Side-chain swaps in a minibinder against an Orrella ATPase

The target is an ATPase with chaperone activity from Orrella, possibly a single domain of it.

Target sequence: MSDERQILIPQAFLRLYQHPVSGKPIAPRAWLEERHELCEDFSQLLAQQVQAKVLDLGITRDDALERVARGLDADPAPLSLSAQEISWVKSRVAEILYHG

Starting binder sequence: DEIEEIAEELVEELEEQLSSLPPEDRPIMEDVFDDAVEKIRRALEEAEEQGEEAEDVYFKIRAQFIIPFELAIRRLRRGRRRRRRRRRRRRRR

Predicted starting complex, target first:
């Protein structure tokens, strides 16, 4: 039981940390799992709060997404995320909002 | 004016998040809370100087400071033993 835990990391996230020639991960699996969990949790919370504010402000989902995307490019970056992680979060938030 | 109203609303939200913690956990986050409030106020002042639109500033500050603070709160409530102790599946086959 204790060692049968599997964490699925999306291929798009793994590509952020792959060697360009070999395609092999350039960071330990445990580190990748932690980074992905952080980015996923952030994306889920961000999407939830965007959906709530779309209702409160009466703006469109597309408008809110554009504003969020601009905000994610802010300096300092949220959670000190890398530019590649921010790009992944933008895509993930959009995916969550449109699959709902 | 409108920026100051945003600041008050956002700081109140941070206060509510901090208050959601059991009293014994609040001191852990108090320094983080104070730092976040200072950073939010400074970011809002800069946005006003740059003439940014209030709604853009609102979503930016939420992404930079509000949601990260809430995430930290949620991780504290979930407990400390959050492990990432995962089994290396390839080693267990």
């Amino acid at each position: 039981m204790s060692d049968e835990r599997q964490i699925l990391i999306p291929q798009a996230f793994l590509r952020l940390y792959q060697h360009p020639v070999s395609g092999k991960p350039i960071a330990p699996r445990a580190w990748l799992e932690e980074r992905h969990e952080l980015c996923e949790d952030f994306s889920q919370l961000l999407a939830q709060q965007v959906q709530a504010k779309v209702l409160d402000l009466g703006i469109t989902r597309d408008d809110a997404l554009e504003r969020v995307a601009r905000g994610l490019d802010a300096d300092p970056a949220p959670l000190s995320l890398s530019a590649q992680e921010i790009s992944w979060v933008k895509s993930r938030v959009a995916e969550i909002l449109y699959h709902g | 004016d409108e920026i100051e109203e945003i600041a008050e609303e956002l700081v109140e939200e941070l206060e509510e998040q901090l208050s959601s913690l059991p009293p014994e956990d609040r001191p852990i986050m108090e320094d983080v809370f104070d730092d976040a409030v200072e950073k939010i106020r400074r970011a809002l002042e800069e946005a006003e100087e740059q003439g940014e639109e209030a709604e853009d500033v609102y979503f930016k500050i939420r992404a930079q400071f509000i949601i990260p603070f809430e995430l930290a709160i949620r991780r504290l409530r979930r407990g400390r033993r959050r492990r990432r102790r995962r089994r290396r599946r390839r080693r267990r086959r």

Nothing here is measured in a laboratory: every structure and outcome is a computed prediction.

The first candidate is Ala63Gly + Arg74Tyr + Arg92Tyr. In the starting binder, our initial reference, Ala63 grazes the target's Phe42, Leu72 and Pro78, Arg74 rests on its Leu45, and Arg92 has no lasting contact. Upon these swaps, the complex is predicted to form about as readily. Gly63 loses Leu72, and Tyr74 only brushes the target's Asp41, suggesting that the lost contacts contribute little. The reference stays.

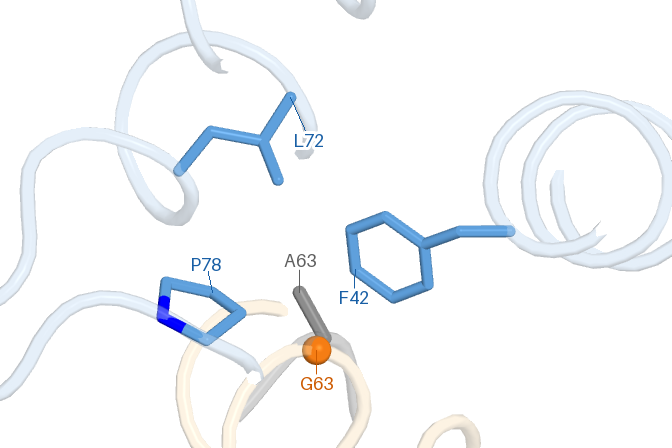
Ala63Gly beside the target's Phe42, Leu72 and Pro78, with the old side chain gray, the new one orange and target residues blue. Each close-up shows one of several predicted models, with close polar atoms joined by dashes; the discussion ignores those that don't recur across predictions.

Next is Ala63Thr + Gln64His. Ala63 makes those same light contacts, while Gln64 lies against the target's Ala74 and hydrogen-bonds to its Pro76 backbone. This pair likely makes a better binder, and becomes the reference. Thr63 settles against the target's Leu46 and Leu72. His64 keeps glutamine's contacts, adding the target's Pro78 and a hydrogen bond to its Gly71 backbone. Fuller packing and extra backbone bonding could each explain the gain.

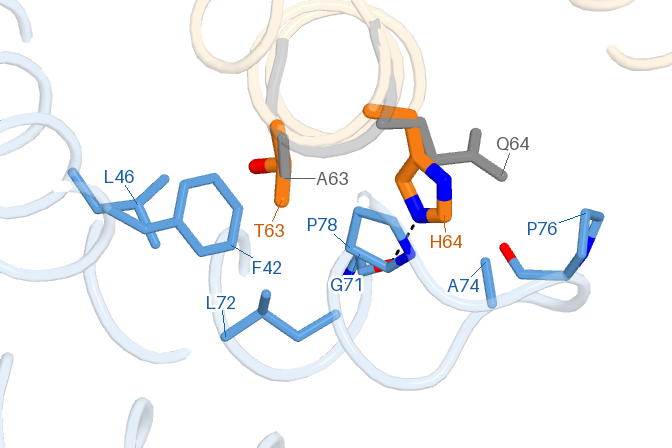
Ala63Thr and Gln64His among the target's Leu46, Gly71, Leu72, Ala74, Pro76 and Pro78.

In Pro68Tyr + Arg82Ala, the binder's proline sits against the target's Phe42 and Leu79, and its arginine skims the target's Glu37. Once these are introduced, predicted binding is far weaker. No reliable bound arrangement emerges, so new contacts cannot be read. Tyrosine may be too large for the space that proline fills.

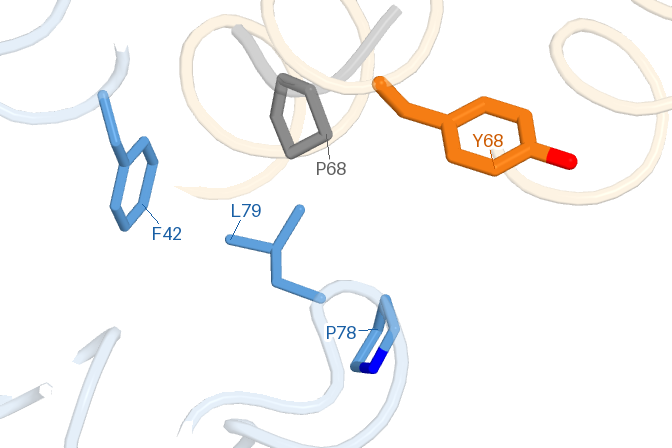
Pro68Tyr near the target's Phe42, Pro78 and Leu79.

Tyr58Leu + Arg78Lys + Arg93Gln replaces a tyrosine that leans on and hydrogen-bonds to the target's Lys53, an arginine salt-bridged to its Glu37 and Asp41, and a terminal arginine with no regular partner. Carrying these swaps, the modelled complex appears less stable than the reference. Lys78 keeps the salt bridges and Gln93 stays uninvolved, but Leu58 leaves the interface. Losing tyrosine's reach and hydroxyl is the likeliest cost.

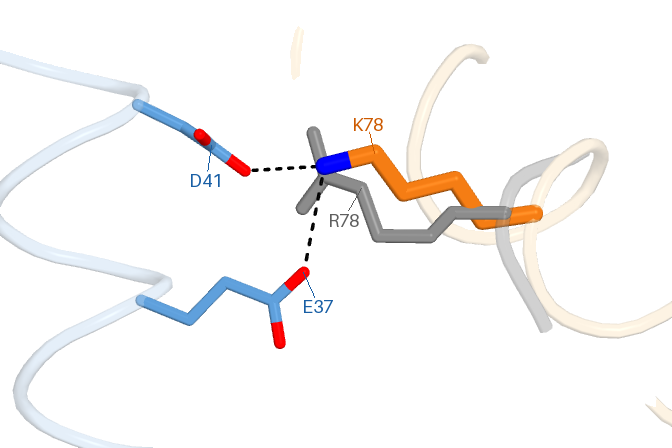
Arg78Lys with the target's Glu37 and Asp41.

Now take Ile67Glu + Arg75Gln + Arg82Lys. The binder's Ile67 nestles among the target's Phe42, Leu45, Leu46 and Gln49, Arg75 pairs with its Glu34 and touches Leu38, and Arg82 skims its Glu37. The combination severely compromises predicted affinity. Glu67 loses Leu46, and Gln75 loses the salt bridge, although Lys82 forms one with Glu37. Burying a carboxylate among hydrophobic side chains strips it of water, which probably explains much of the drop.

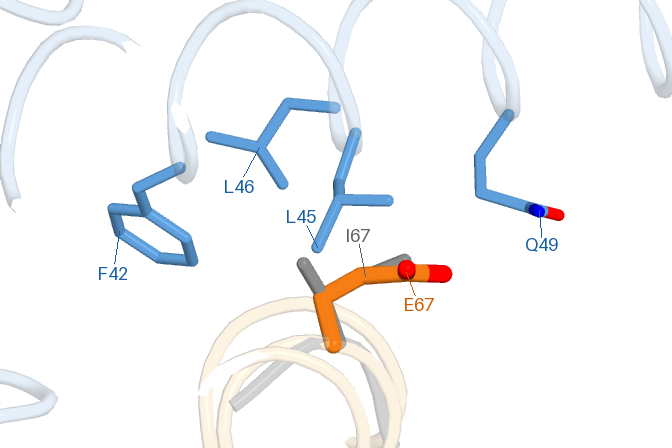
Ile67Glu among the target's Phe42, Leu45, Leu46 and Gln49.

Met29Leu + Glu55Leu + Ile67Val revisits that isoleucine, alongside Glu55, which lies against the target's Arg67, and Met29, which is off the interface. Following these swaps, the complex is computed to be more stable, and all three enter the reference. Val67 keeps isoleucine's partners, and Leu29 makes no target contact. Leu55 retains the target's Arg67 and adds its Ile59, while the binder's Tyr58 gains the target's Leu57. This wider hydrophobic contact is a plausible cause, though no swap is tested alone.

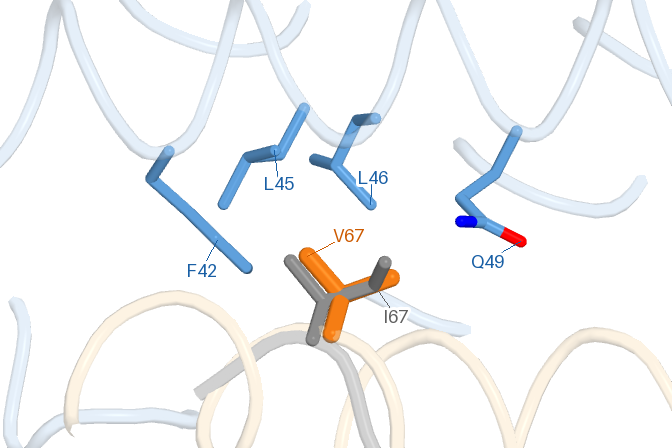
Ile67Val among the target's Phe42, Leu45, Leu46 and Gln49.

Consider Glu9Phe + Arg62Leu + Arg78Asn. The binder's Glu9 grazes the target's Lys53. Arg62 hydrogen-bonds to the target's Gln49 and lies against Lys53 despite their like charges, and Arg78 bridges to its Glu37 and Asp41. Upon these changes, the complex is expected to form less readily. Phe9 remains marginal, Leu62 touches the target's Leu46 and Gln49 without hydrogen bonding, and Asn78 loses contact. Either polar loss could be responsible.

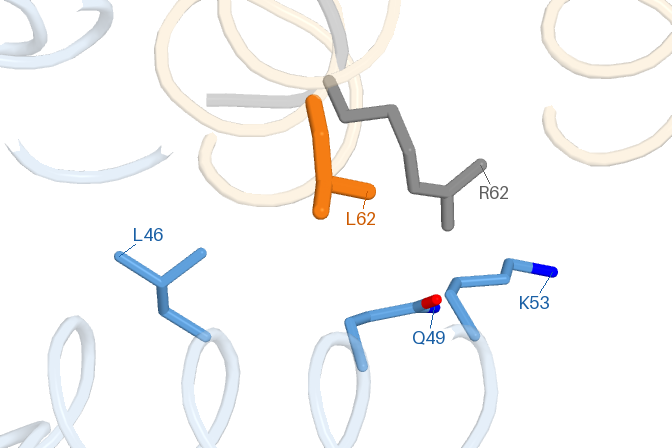
Arg62Leu beside the target's Leu46, Gln49 and Lys53.

Lys60Gly + Arg62His + His64Ala alters a lysine lying over the target's Gly71 and Ala74, the arginine bonded to its Gln49, and the histidine bonded to its backbone. The result is likely a poorer binder than the reference. His62 preserves the Gln49 bond, but Gly60 and Ala64 make only faint contact, and the backbone bonds vanish. The smaller residues probably leave this edge of the site underfilled.

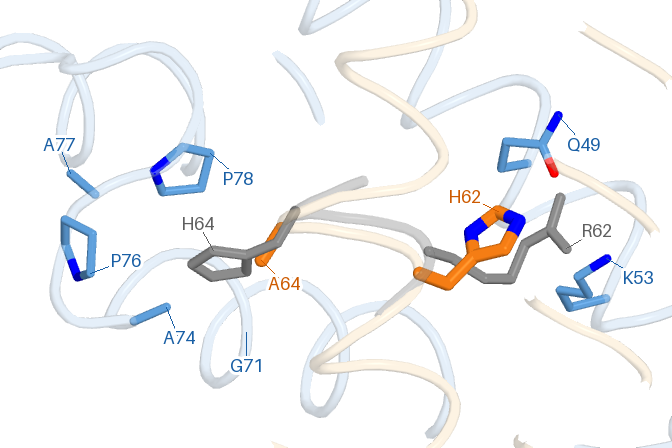
His64Ala and Arg62His with the target's Gln49, Lys53, Gly71, Ala74, Pro76 and Pro78.

In Asp56Glu + Lys60Phe + Pro68Ile, the outgoing aspartate forms salt bridges with the target's Arg67 and Arg70, the lysine covers its Gly71 and Ala74, and the proline meets its Phe42 and Leu79. With these introduced, the binder is predicted to be much weaker, and its placement is too uncertain to interpret. Crowding by phenylalanine or branched isoleucine is conceivable, as is poorer salt-bridge geometry from the longer glutamate.

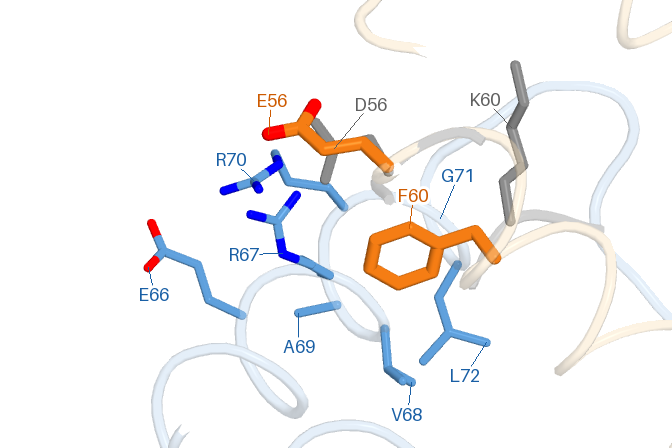
Lys60Phe and Asp56Glu, overlaid on the reference's pose, near the target's Arg67, Arg70, Gly71 and Leu72.

Then comes Glu53Ile + Leu71Phe + Arg78Glu. The binder's loop residue Glu53 pairs with the target's Arg67, Leu71 contacts its Asp41, Phe42, Leu45 and Leu79, and Arg78 pairs with its Glu37 and Asp41. Carrying these, the predicted complex appears far less stable. Phe71 keeps leucine's partners and adds the target's Leu38, but Ile53 and Glu78 disengage. Lost salt bridges at both ends of the site, plus an acid facing acids, probably outweigh any added packing, though the ring's bulk could also hurt.

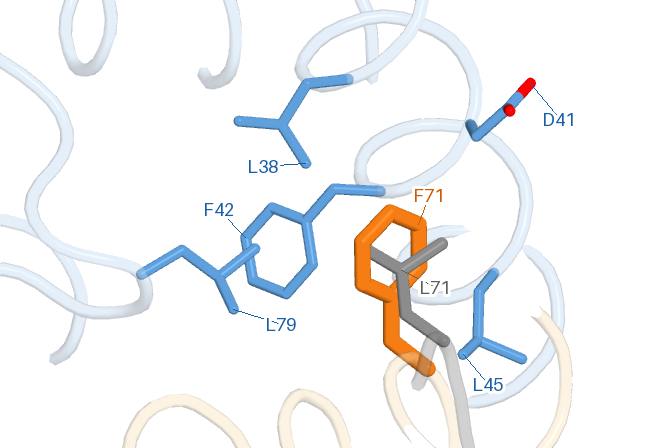
Leu71Phe among the target's Leu38, Asp41, Phe42, Leu45 and Leu79.

Lys60Glu + Pro68Trp + Arg78Asn changes the binder residues facing, respectively, the target's Gly71 and Ala74, its Phe42 and Leu79, and its Glu37 and Asp41. These swaps sharply compromise computed affinity, leaving no trustworthy model of the complex. Tyrosine, isoleucine and tryptophan at binder position 68 all accompany this outcome. That suggests little spare room there, or a need for proline's effect on helix shape, although other swaps are always present.

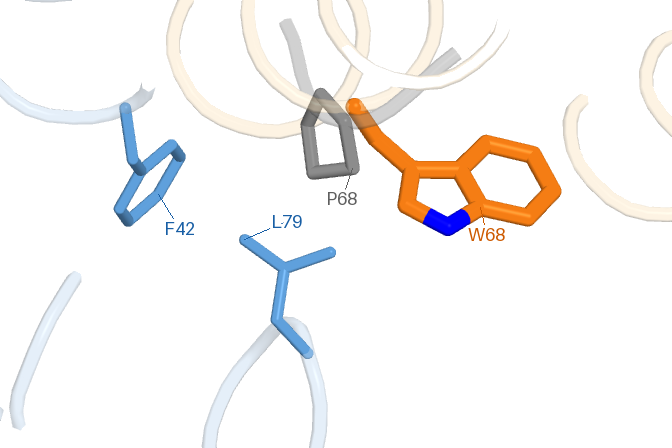
Pro68Trp, overlaid on the reference's pose, beside the target's Phe42 and Leu79.

Pro22Ser + Asp34Glu + Arg78Lys combines two binder positions off the interface with the arginine bridging to the target's Glu37 and Asp41. Following this, the modelled complex is about equally stable, and the reference is kept. Ser22 and Glu34 make no contact, and Lys78 holds Glu37 alone. A positive charge seems sufficient here, which strengthens the case against Tyr58Leu earlier.

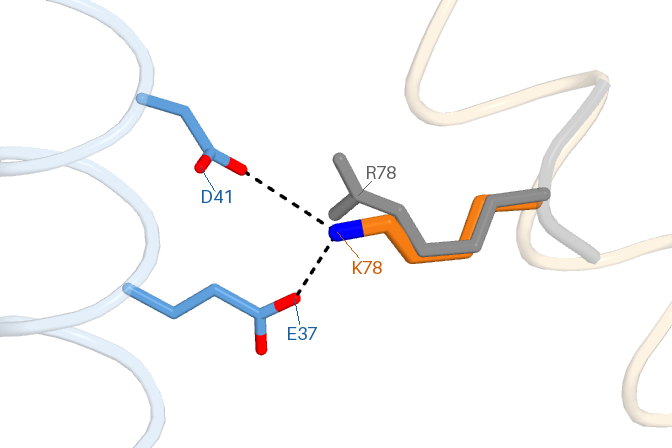
Arg78Lys facing the target's Glu37 and Asp41.

Glu9Ser + Arg62Leu replaces the binder's light touch on the target's Lys53 and the arginine that bonds to its Gln49. Upon these swaps, the complex is predicted to form less readily. Ser9 makes no contact, and Leu62 lies against Gln49 and Lys53 without a hydrogen bond, though the binder's Glu13 picks one up with Gln49. Since Arg78 is intact this time, suspicion falls more squarely on losing Arg62.

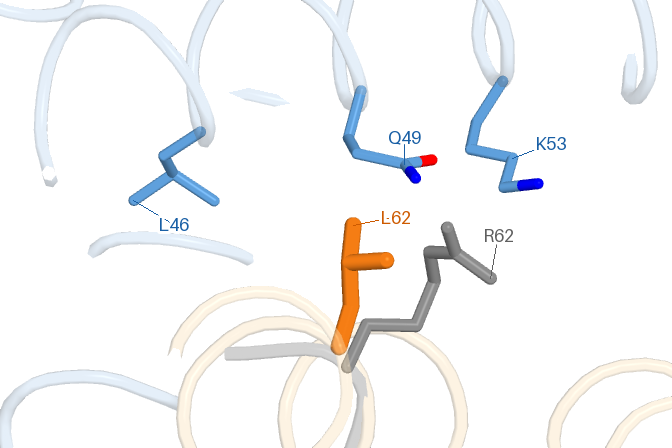
Arg62Leu near the target's Leu46, Gln49 and Lys53.

Next, Phe59Tyr + His64Met + Glu70Leu. The binder's Phe59 sits among the target's Lys53, Leu57, Ile59, Ala64, Arg67 and Val68, His64 bonds to its backbone, and Glu70 rests on its Leu45. This is likely a poorer binder than the reference. Tyr59 keeps its neighbours except Lys53, Leu70 only brushes the target's Leu45 and Gln49, and Met64 retains just its Ala74. Methionine's side chain cannot supply histidine's hydrogen bonds, a plausible cost, and tyrosine's hydroxyl may suit the largely hydrophobic pocket poorly.

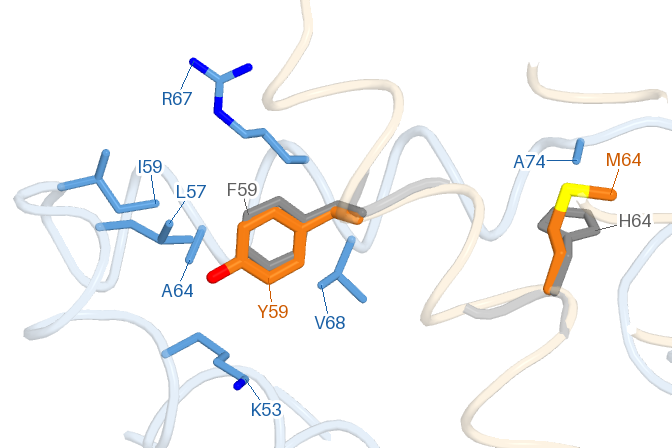
Phe59Tyr and His64Met with the target's Lys53, Leu57, Ile59, Arg67, Val68 and Ala74.

Glu53Tyr + Arg78His swaps the binder's salt-bridge partners for the target's Arg67 and for its Glu37 and Asp41. Once they are in place, the binder is expected to be weaker. Neither ring keeps a lasting contact. Tyrosine is uncharged and histidine mostly so at neutral pH, so lost charge pairing is the natural reading.

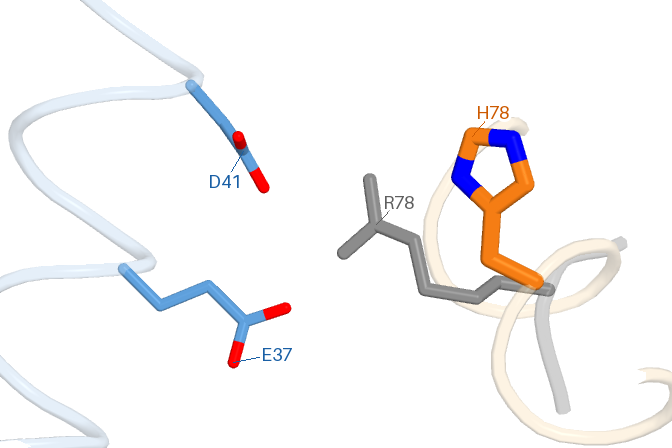
Arg78His with the target's Glu37 and Asp41.

Phe59Leu + Arg74Glu exchanges the ring seated around the target's Leu57, Ile59 and Val68, and the arginine resting on its Leu45. Carrying both, the computed complex appears about as stable as the reference, which stays. Leu59 retains only the target's Arg67, Glu74 just skims Leu45, and the binder's His64 gains the target's Ala77. The contacts do not explain why so much lost packing is tolerated.

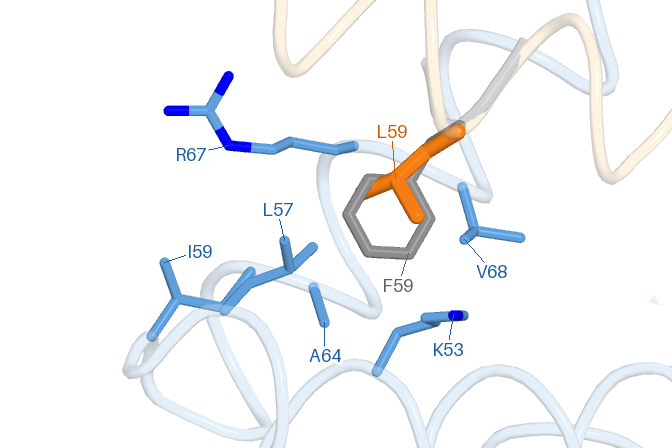
Phe59Leu among the target's Lys53, Leu57, Ile59, Ala64, Arg67 and Val68.

Asp31Pro + Ile66Val + Arg83Leu involves binder residues with no persistent target partner. These swaps essentially spare predicted affinity, and are not carried forward. The replacements also stay off the interface. Proline can disrupt a helix, but any such effect at position 31 does not show in this outcome.

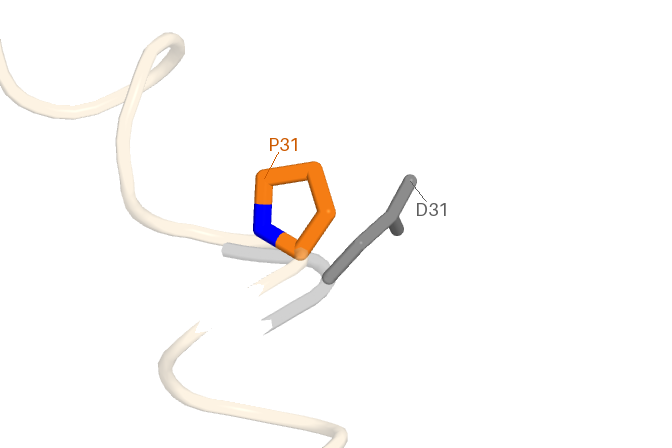
Asp31Pro, with no target residue close enough to draw.

Glu53Arg + Arg62Lys changes the binder's acid paired with the target's Arg67 and its hydrogen-bond donor to the target's Gln49. Following these swaps, the modelled complex is less stable. Lys62 keeps the Gln49 bond, but Arg53 loses contact, and the binder's Tyr58 no longer bonds to the target's Lys53. Reversing the charge opposite Arg67 is a likely cause, though lysine may also be an imperfect substitute for arginine.

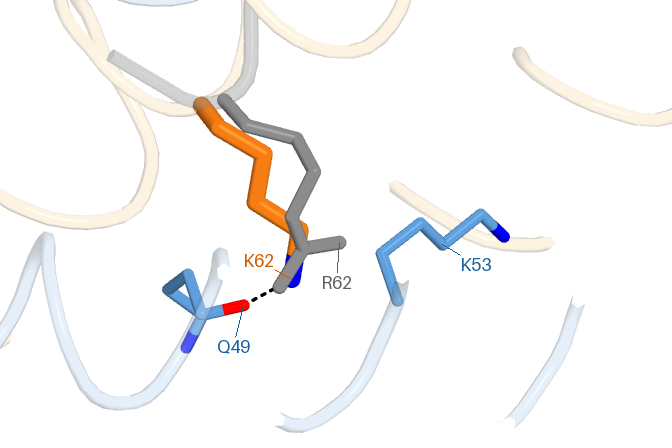
Arg62Lys beside the target's Gln49 and Lys53.

The best design overall, predicted to bind better than the start and with a confidently modelled interface, carries Met29Leu + Glu55Leu + Ala63Thr + Gln64His + Ile67Val.

Final binder sequence: DEIEEIAEELVEELEEQLSSLPPEDRPILEDVFDDAVEKIRRALEEAEEQGEEALDVYFKIRTHFIVPFELAIRRLRRGRRRRRRRRRRRRRR

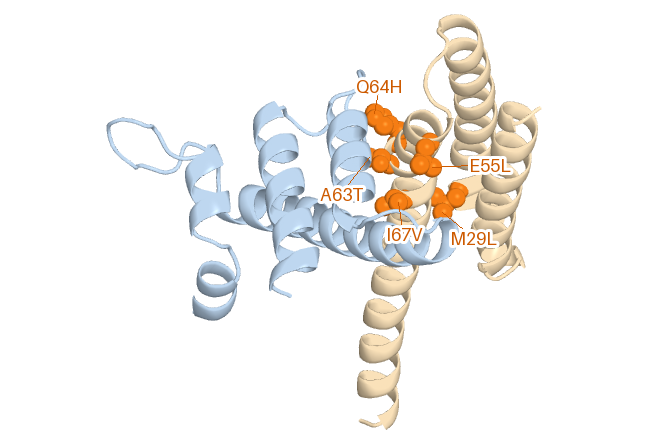
The whole final complex, with the target pale blue, the binder pale orange and side chains that differ from the start as orange spheres.

For this target, the predictions favor a hydrophobic centre on the binder's third helix, flanked by matched charges. Most evidence comes from grouped swaps, so individual preferences remain inferences. The target's Phe42, Leu45, Leu46 and Leu79 are best met by valine or isoleucine at binder position 67, proline at 68 and leucine at 71. Threonine at 63 fills space beside the target's Leu46 and Leu72, and histidine at 64 bonds to its backbone. Leucine at 55 and phenylalanine at 59 cover the patch around the target's Ile59, although leucine at 59 seems tolerated.

Around that centre, the predictions favor binder acids at 53 and 56 for the target's Arg67 and Arg70, and arginine or lysine at 78 for its Glu37 and Asp41. They also favor keeping the binder's Tyr58 against the target's Lys53, Lys60 over its Gly71 and Ala74, and Arg62 beside its Gln49. Binder position 74 appears forgiving. They disfavor a charge at binder position 67, larger residues at 68, side chains that cannot hydrogen-bond at 64, and neutralized or reversed charges at 53 and 78.